# Fitting a minibinder to a DUF3168 protein

A tyrosine sits on one strand of the target, offering a broad aromatic ring in a site that also holds arginines, histidines and small polar side chains. The target is a DUF3168 domain-containing protein from Nocardiopsaceae, and its partner here was a helical minibinder of 63 residues.

Target sequence: MSSSTTPARRPVADIQTALYQRLTAPDADLGAAVYDYVPEPDDASWPYVTIGEAIETPANAHDFLGRDTTLYLNVWSRYRGFAEANAVANQLTALLDHRPAELNVGPGQYVTSVRFEFSQTLRDGEDPRIRRVAIRFRIRTAQT

Starting binder: MSEAELARYREEMYAEMLEEFRRRGVADDHLYGFEEAHAAWYNGNVSEETVREAYEEALRRAQ

A model of the two together, with the target as the first chain:
Amino acid sequence: MSSSTTPARRPVADIQTALYQRLTAPDADLGAAVYDYVPEPDDASWPYVTIGEAIETPANAHDFLGRDTTLYLNVWSRYRGFAEANAVANQLTALLDHRPAELNVGPGQYVTSVRFEFSQTLRDGEDPRIRRVAIRFRIRTAQT
Amino acid sequence: MSEAELARYREEMYAEMLEEFRRRGVADDHLYGFEEAHAAWYNGNVSEETVREAYEEALRRAQ
């Protein structure tokens, strides 16, 4: 009946927390630090992943009481090419794509699907030595 | 069956069915019903039969 005891929080925060916990677990073997904020480059452990922007929409009518969230994970690397960033990106996909049971979003809801949508390799405009792989995932959740 | 054994069984079923969807070329857009049913079963809301019916329906739609 009742949802979360903190009604001001949106499901996005629970998804971002679940991602942080999954990606920092010992068995993730990501080879990268994980931040849920944008670190200063000189303070960061490289390579690193940031858990980025999310867009949340209501699920379609044939989906039971659910939410459909799109969010980005960004891989940041200062290696002299894209090999390091792509290796981390490949591990992110292996850990998450079609693995909804791996994400624990807390009581009152659960993840029904996690899908890789696309990725894009980018170079930073201010420091061209920095490589970024931006990866978009689509995550659906339902209420218990 | 223990909770750990049931969880492993559910994960193995998911992986096997996902592999069969991929082998048959079933597009991801046809899998939402299966994914919802399996997640609901894993969370105690529906029976295993419901998952198997959703699996067969997804296969039928792909034909």
């Amino acid at each position: 009946m009742s949802s979360s005891t903190t009604p001001a929080r949106r499901p996005v925060a629970d998804i971002q927390t679940a991602l942080y916990q999954r990606l920092t677990a010992p068995d993730a073997d990501l080879g990268a630090a994980v931040y849920d904020y944008v670190p200063e480059p000189d303070d960061a452990s490289w390579p690193y992943v940031t858990i980025g922007e999310a867009i949340e929409t209501p699920a379609n009518a044939h989906d039971f009481l659910g939410r459909d969230t799109t969010l980005y994970l960004n891989v940041w690397s200062r290696y002299r090419g894209f090999a390091e960033a792509n290796a981390v990106a490949n591990q992110l996909t292996a850990l998450l794509d079609h693995r909804p049971a791996e994400l624990n979003v807390g009581p009152g809801q659960y993840v029904t699907s996690v899908r890789f949508e696309f990725s894009q390799t980018l170079r930073d405009g201010e420091d061209p030595r920095i490589r970024r792989v931006a990866i978009r995932f689509r995550i659906r959740t339902a209420q218990t | 069956m223990s909770e750990a054994e049931l969880a492993r069984y559910r994960e193995e079923m998911y992986a096997e069915m996902l592999e069969e969807f991929r082998r048959r070329g079933v597009a991801d857009d046809h899998l939402y019903g299966f994914e919802e049913a399996h997640a609901a079963w894993y969370n105690g809301n529906v029976s295993e039969e419901t998952v198997r019916e959703a699996y067969e329906e997804a296969l039928r739609r792909a034909q």

Each variant carried one mutation and was compared with the baseline, meaning the best design up to that point. Every gain, loss and tie below was computed rather than measured, as was every structure.

## Charged side chains on the binder's helices

The first variant put asparagine in place of Glu36, on the binder's second helix. The starting design had no reliably modelled position on the target, so the glutamate's partners were unknown. This variant ranked worse. Its position was uncertain too, leaving no contacts to explain the drop.

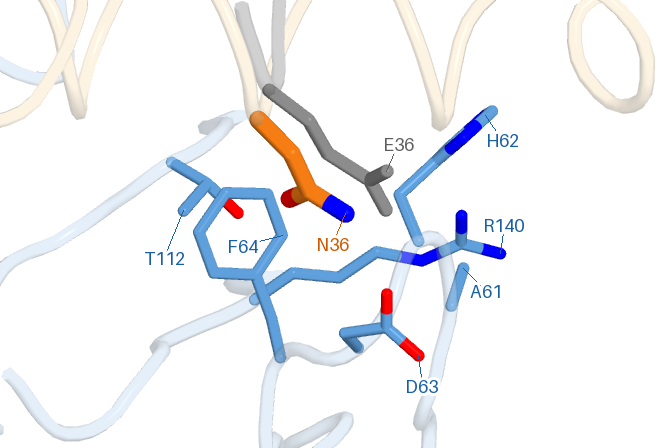
Asparagine (orange) in place of binder Glu36 (gray), with target residues including His62, Asp63, Thr112 and Arg140 in blue. These views use one predicted model apiece and draw its polar contacts as dashes; the discussion ignores those that don't recur across predictions.

One turn earlier on that helix came glutamate in place of Tyr32, whose contacts were likewise unknown. The variant scored below the baseline. It traded an aromatic ring for a negative charge, but with neither design convincingly docked, the cause remained open.

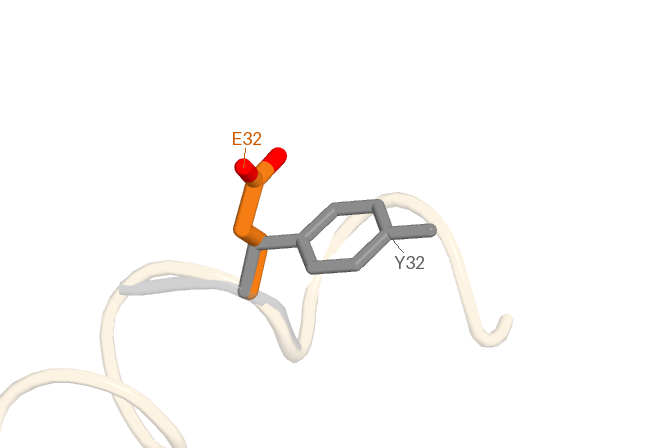
Glutamate in place of binder Tyr32, with the old binder overlaid on the new pose and no target residue near enough to draw.

On the first helix, tyrosine went in place of Arg22, another residue without assignable partners. The ranking was essentially unchanged. The tyrosine formed a hydrogen bond to the target's His98, but this brought no clear advantage, and the mutation was not kept.

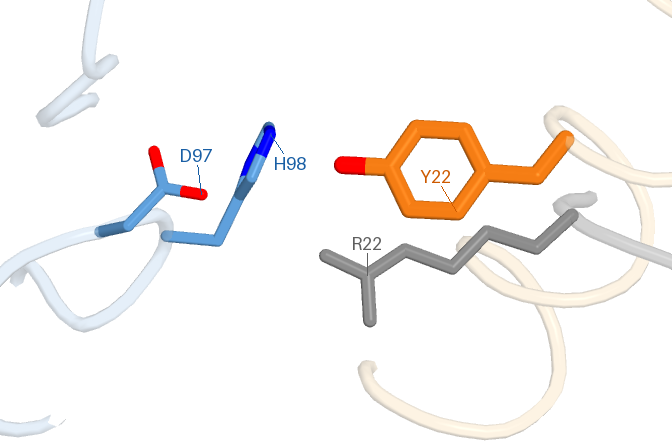
Tyrosine in place of binder Arg22, with target Asp97 and His98.

Glutamine in place of the same Arg22 also scored about level with the baseline. It made no lasting contact with the target. With charged, aromatic and neutral polar side chains faring alike, the position seemed tolerant, and arginine stayed.

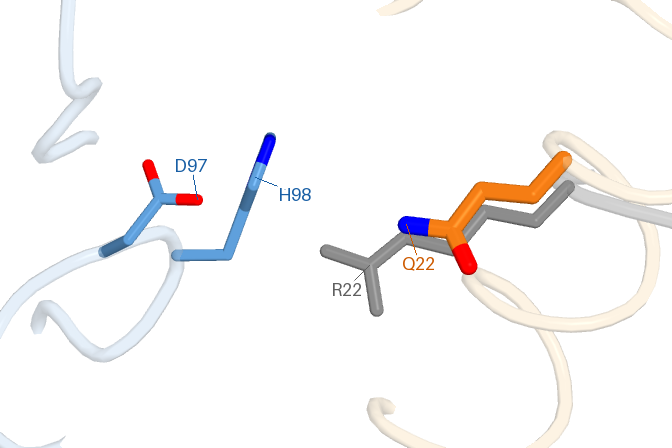
Glutamine in place of binder Arg22, with target Asp97 and His98.

Back on the second helix, tyrosine was tried in place of Glu36, still in the starting design. It ranked worse. The complex again had no dependable geometry, so the loss could not be traced to a contact.

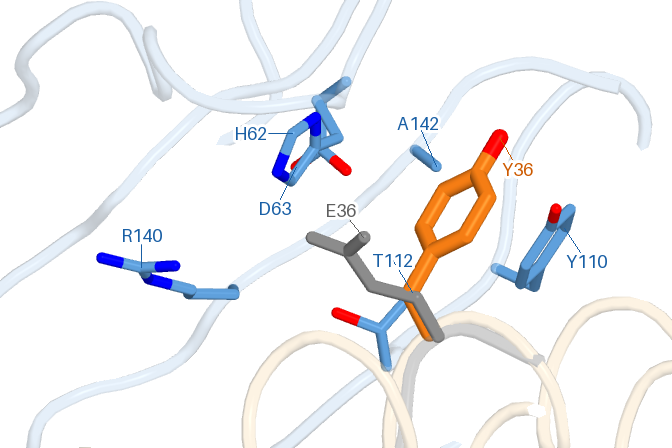
Tyrosine in place of binder Glu36, with target residues including Asp63, Tyr110, Thr112 and Arg140.

## The second helix and the loop beyond it

Further along the helix, histidine went in place of Asn43, whose partners were also unknown. This variant ranked better and became the baseline. His43 rested against the target's Tyr110, and its flat ring probably suited that aromatic surface better than a small amide had.

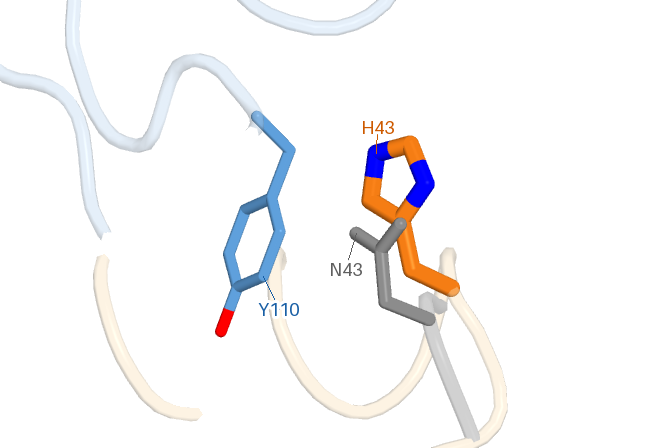
Histidine in place of binder Asn43, with target Tyr110.

In the adjoining loop, the next mutation put leucine in place of Asn45, which only grazed the target's Tyr110 and Thr144. It scored above the baseline and was carried forward with His43. Leucine settled against both target residues, suggesting that a nonpolar side chain covered the tyrosine ring and neighboring threonine more effectively.

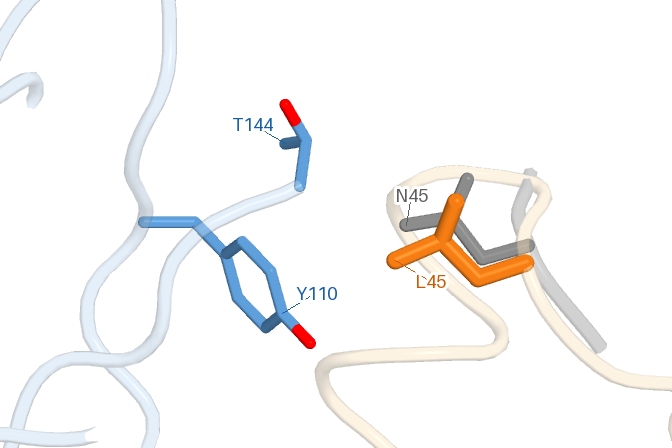
Leucine in place of binder Asn45, with target Tyr110 and Thr144.

## Along the second helix

Lysine was then placed at the binder's Glu35, which lay against the target's Ser113 and formed a salt bridge with its Arg115. The variant ranked far worse, and the binder could no longer be placed reliably. Reversing the charge likely turned an attraction to the arginine into a repulsion.

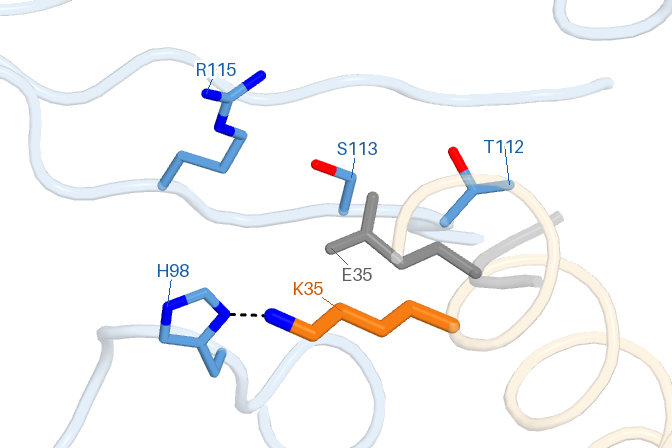
Lysine in place of binder Glu35, with target His98, Thr112, Ser113 and Arg115.

Another variant had phenylalanine in place of Tyr42, a residue in contact with the target's Ala101. The two designs ranked about equally, and tyrosine was retained. Phenylalanine met the same alanine, which suggests that the ring supplied the contact and the hydroxyl added little.

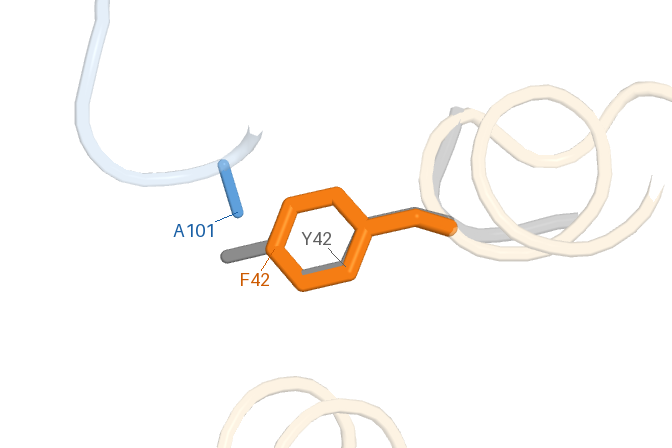
Phenylalanine in place of binder Tyr42, with target Ala101.

Next came glutamine in place of Ala40, which just brushed the target's Tyr110. This scored below the baseline. Despite its length, glutamine made only the same glancing contact. The contacts did not explain the loss, though alanine's strong preference for helices may have mattered.

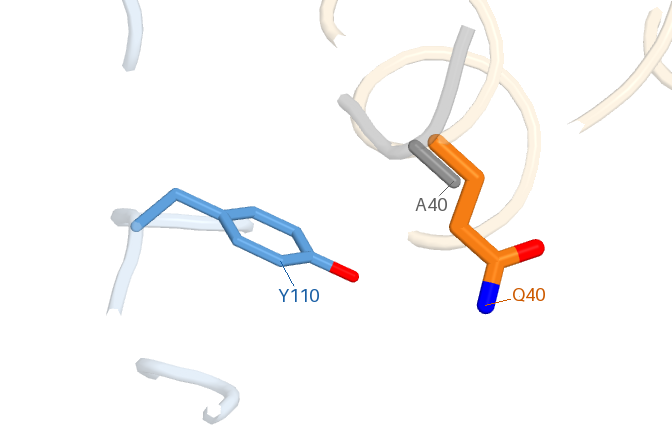
Glutamine in place of binder Ala40, with target Tyr110.

Lysine was tried in place of Glu36, which in the current baseline sat near another negative charge, the target's Asp63. The variant ranked worse, even though lysine removed that pairing and leaned on the target's Thr112. Asparagine, tyrosine and lysine had all lost to glutamate here. Perhaps its negative charge was useful near the target's Arg140 or within the binder itself, but the contacts did not establish this.

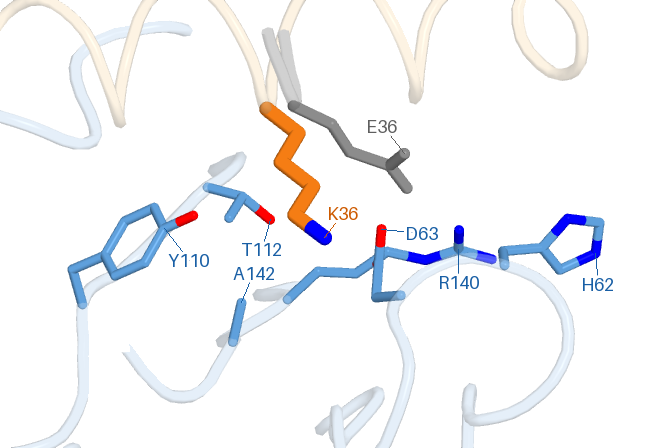
Lysine in place of binder Glu36, with target residues including His62, Asp63, Thr112 and Arg140.

Next door, histidine went in place of Glu35, the partner of the target's Ser113 and Arg115. The result fell far below the baseline, with no trustworthy placement of the binder. Histidine is mostly neutral, so repulsion alone was unlikely to account for both results at this position. The simpler inference is that both variants suffered from losing the salt bridge.

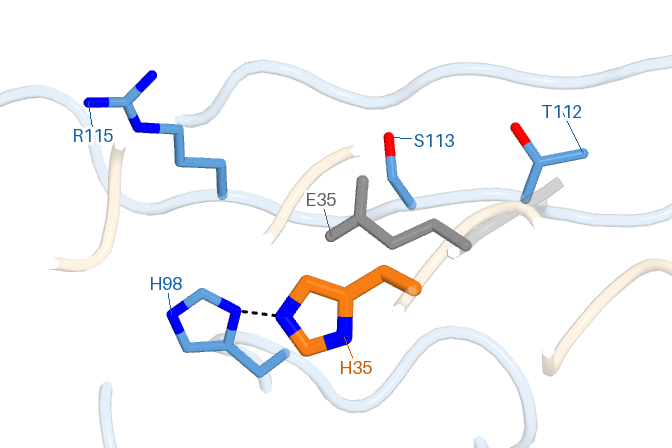
Histidine in place of binder Glu35, with target His98, Thr112, Ser113 and Arg115.

## Around the margins of the interface

On the first helix, lysine went in place of Arg22, which had no persistent partner on the target. The ranking held about steady, and arginine stayed. Lysine found no regular partner either, consistent with a position that contributed little to the interface.

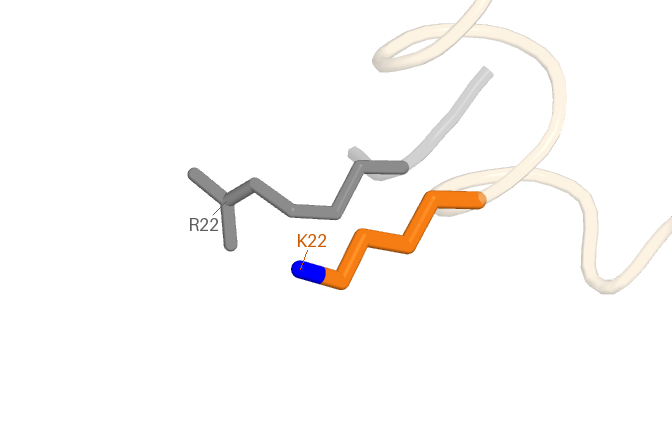
Lysine in place of binder Arg22, with no target residue near enough to draw.

The following variant put tryptophan in place of Phe34, a second-helix residue with no sustained target contact. It ranked better and became the baseline. Tryptophan did not engage the target consistently either, so direct contacts offered no explanation. The larger ring may have improved packing within the binder.

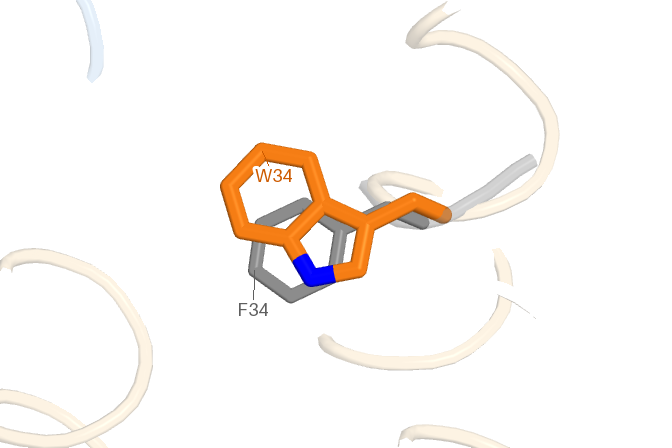
Tryptophan in place of binder Phe34, with no target residue within drawing distance.

Leucine was then tried in place of Glu11, on the first helix, where the glutamate lay close to the target's similarly charged Glu102. The variant scored above the baseline, and the mutation was kept. Leu11 made only light contact with the target's Ala101, so relief of charge repulsion may have counted for more than new packing.

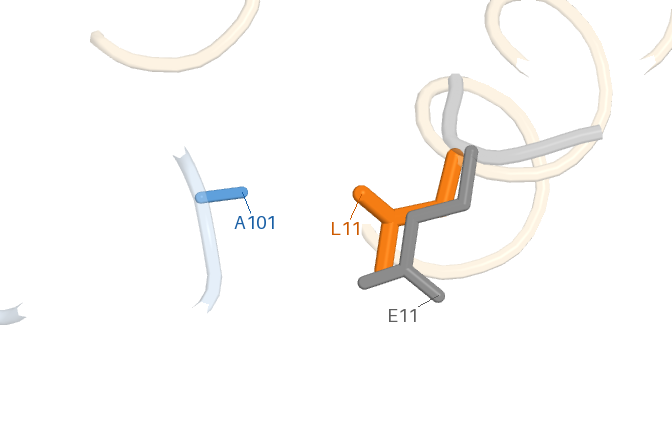
Leucine in place of binder Glu11, with target Ala101.

## Facing the target's strand

Serine went in place of Ala39, a second-helix residue nestled against the target's Tyr110 and Thr112. This variant ranked worse. Serine preserved both contacts and even added a hydrogen bond to the backbone of Thr112. A hydroxyl must shed water to enter a snug interface, and the new bond may not have repaid that cost or serine's weaker preference for helices.

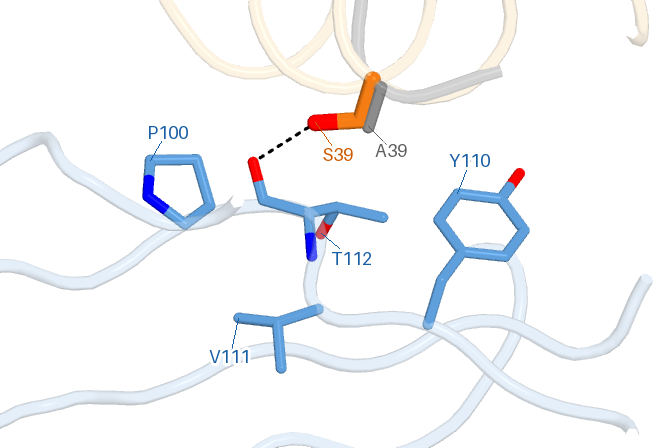
Serine in place of binder Ala39, with target Pro100, Tyr110, Val111 and Thr112.

Two turns earlier, phenylalanine went in place of Leu31, which skimmed the target's His98 and Arg115. The variant roughly tied with the baseline, so leucine remained. The new ring made fuller contact with His98, but the binder's Asp28 no longer rested against Arg115. The gain and the loss may have cancelled out.

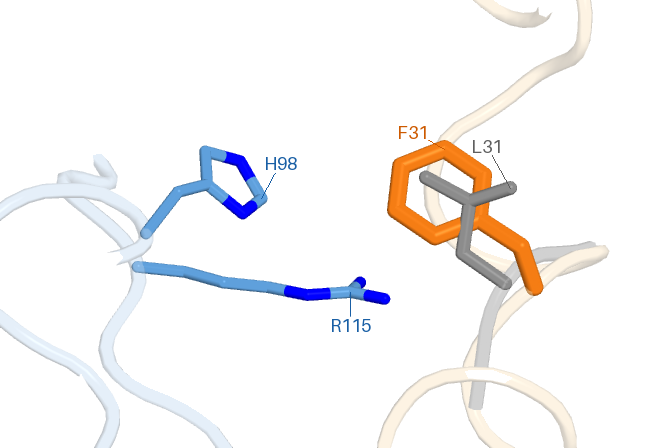
Phenylalanine in place of binder Leu31, with target His98 and Arg115.

## The whole interface

The best design combined leucine in place of Glu11, tryptophan in place of Phe34, histidine in place of Asn43 and leucine in place of Asn45. It ranked far better than the start, and its interface was predicted with confidence.

Final binder: MSEAELARYRLEMYAEMLEEFRRRGVADDHLYGWEEAHAAWYHGLVSEETVREAYEEALRRAQ

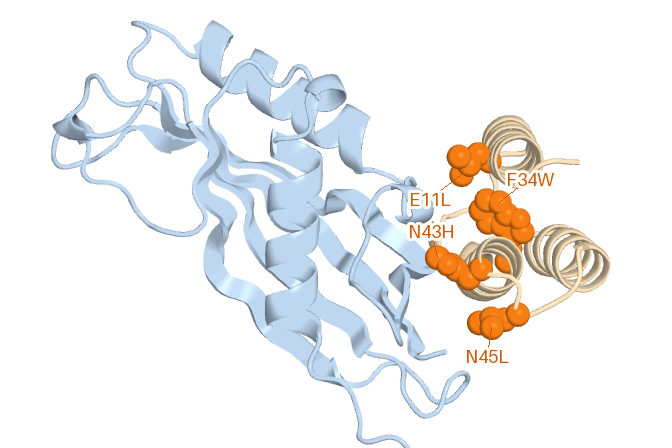
The final complex, with the target in pale blue, the binder in pale orange and the side chains that differ from the start as orange spheres.

For this target, the predictions most strongly favor glutamate at binder position 35, paired with the target's Arg115. In the final model, the binder's Tyr32 and the backbone of its Asp28 also hydrogen-bonded to that arginine, and Tyr32 lay against the target's Arg140. The target's His98 formed hydrogen bonds with the binder's Tyr14 and Asp28 and touched its Leu18, although those three binder positions were never varied.

Around the target's Tyr110, the predictions favor close packing: a small alanine at binder position 39, a histidine ring at 43 and a nonpolar leucine at 45. Near the target's Ala101, either tyrosine or phenylalanine suits position 42, and uncharged leucine is preferred to glutamate at 11. Tryptophan is favored at 34, possibly for the binder's own fold, while 22 is permissive.

The mutations to avoid, by these same predictions, are those that remove the glutamate at binder position 35 or 36, put an acid in place of Tyr32, or swap the alanine at 39 or 40 for a larger polar side chain.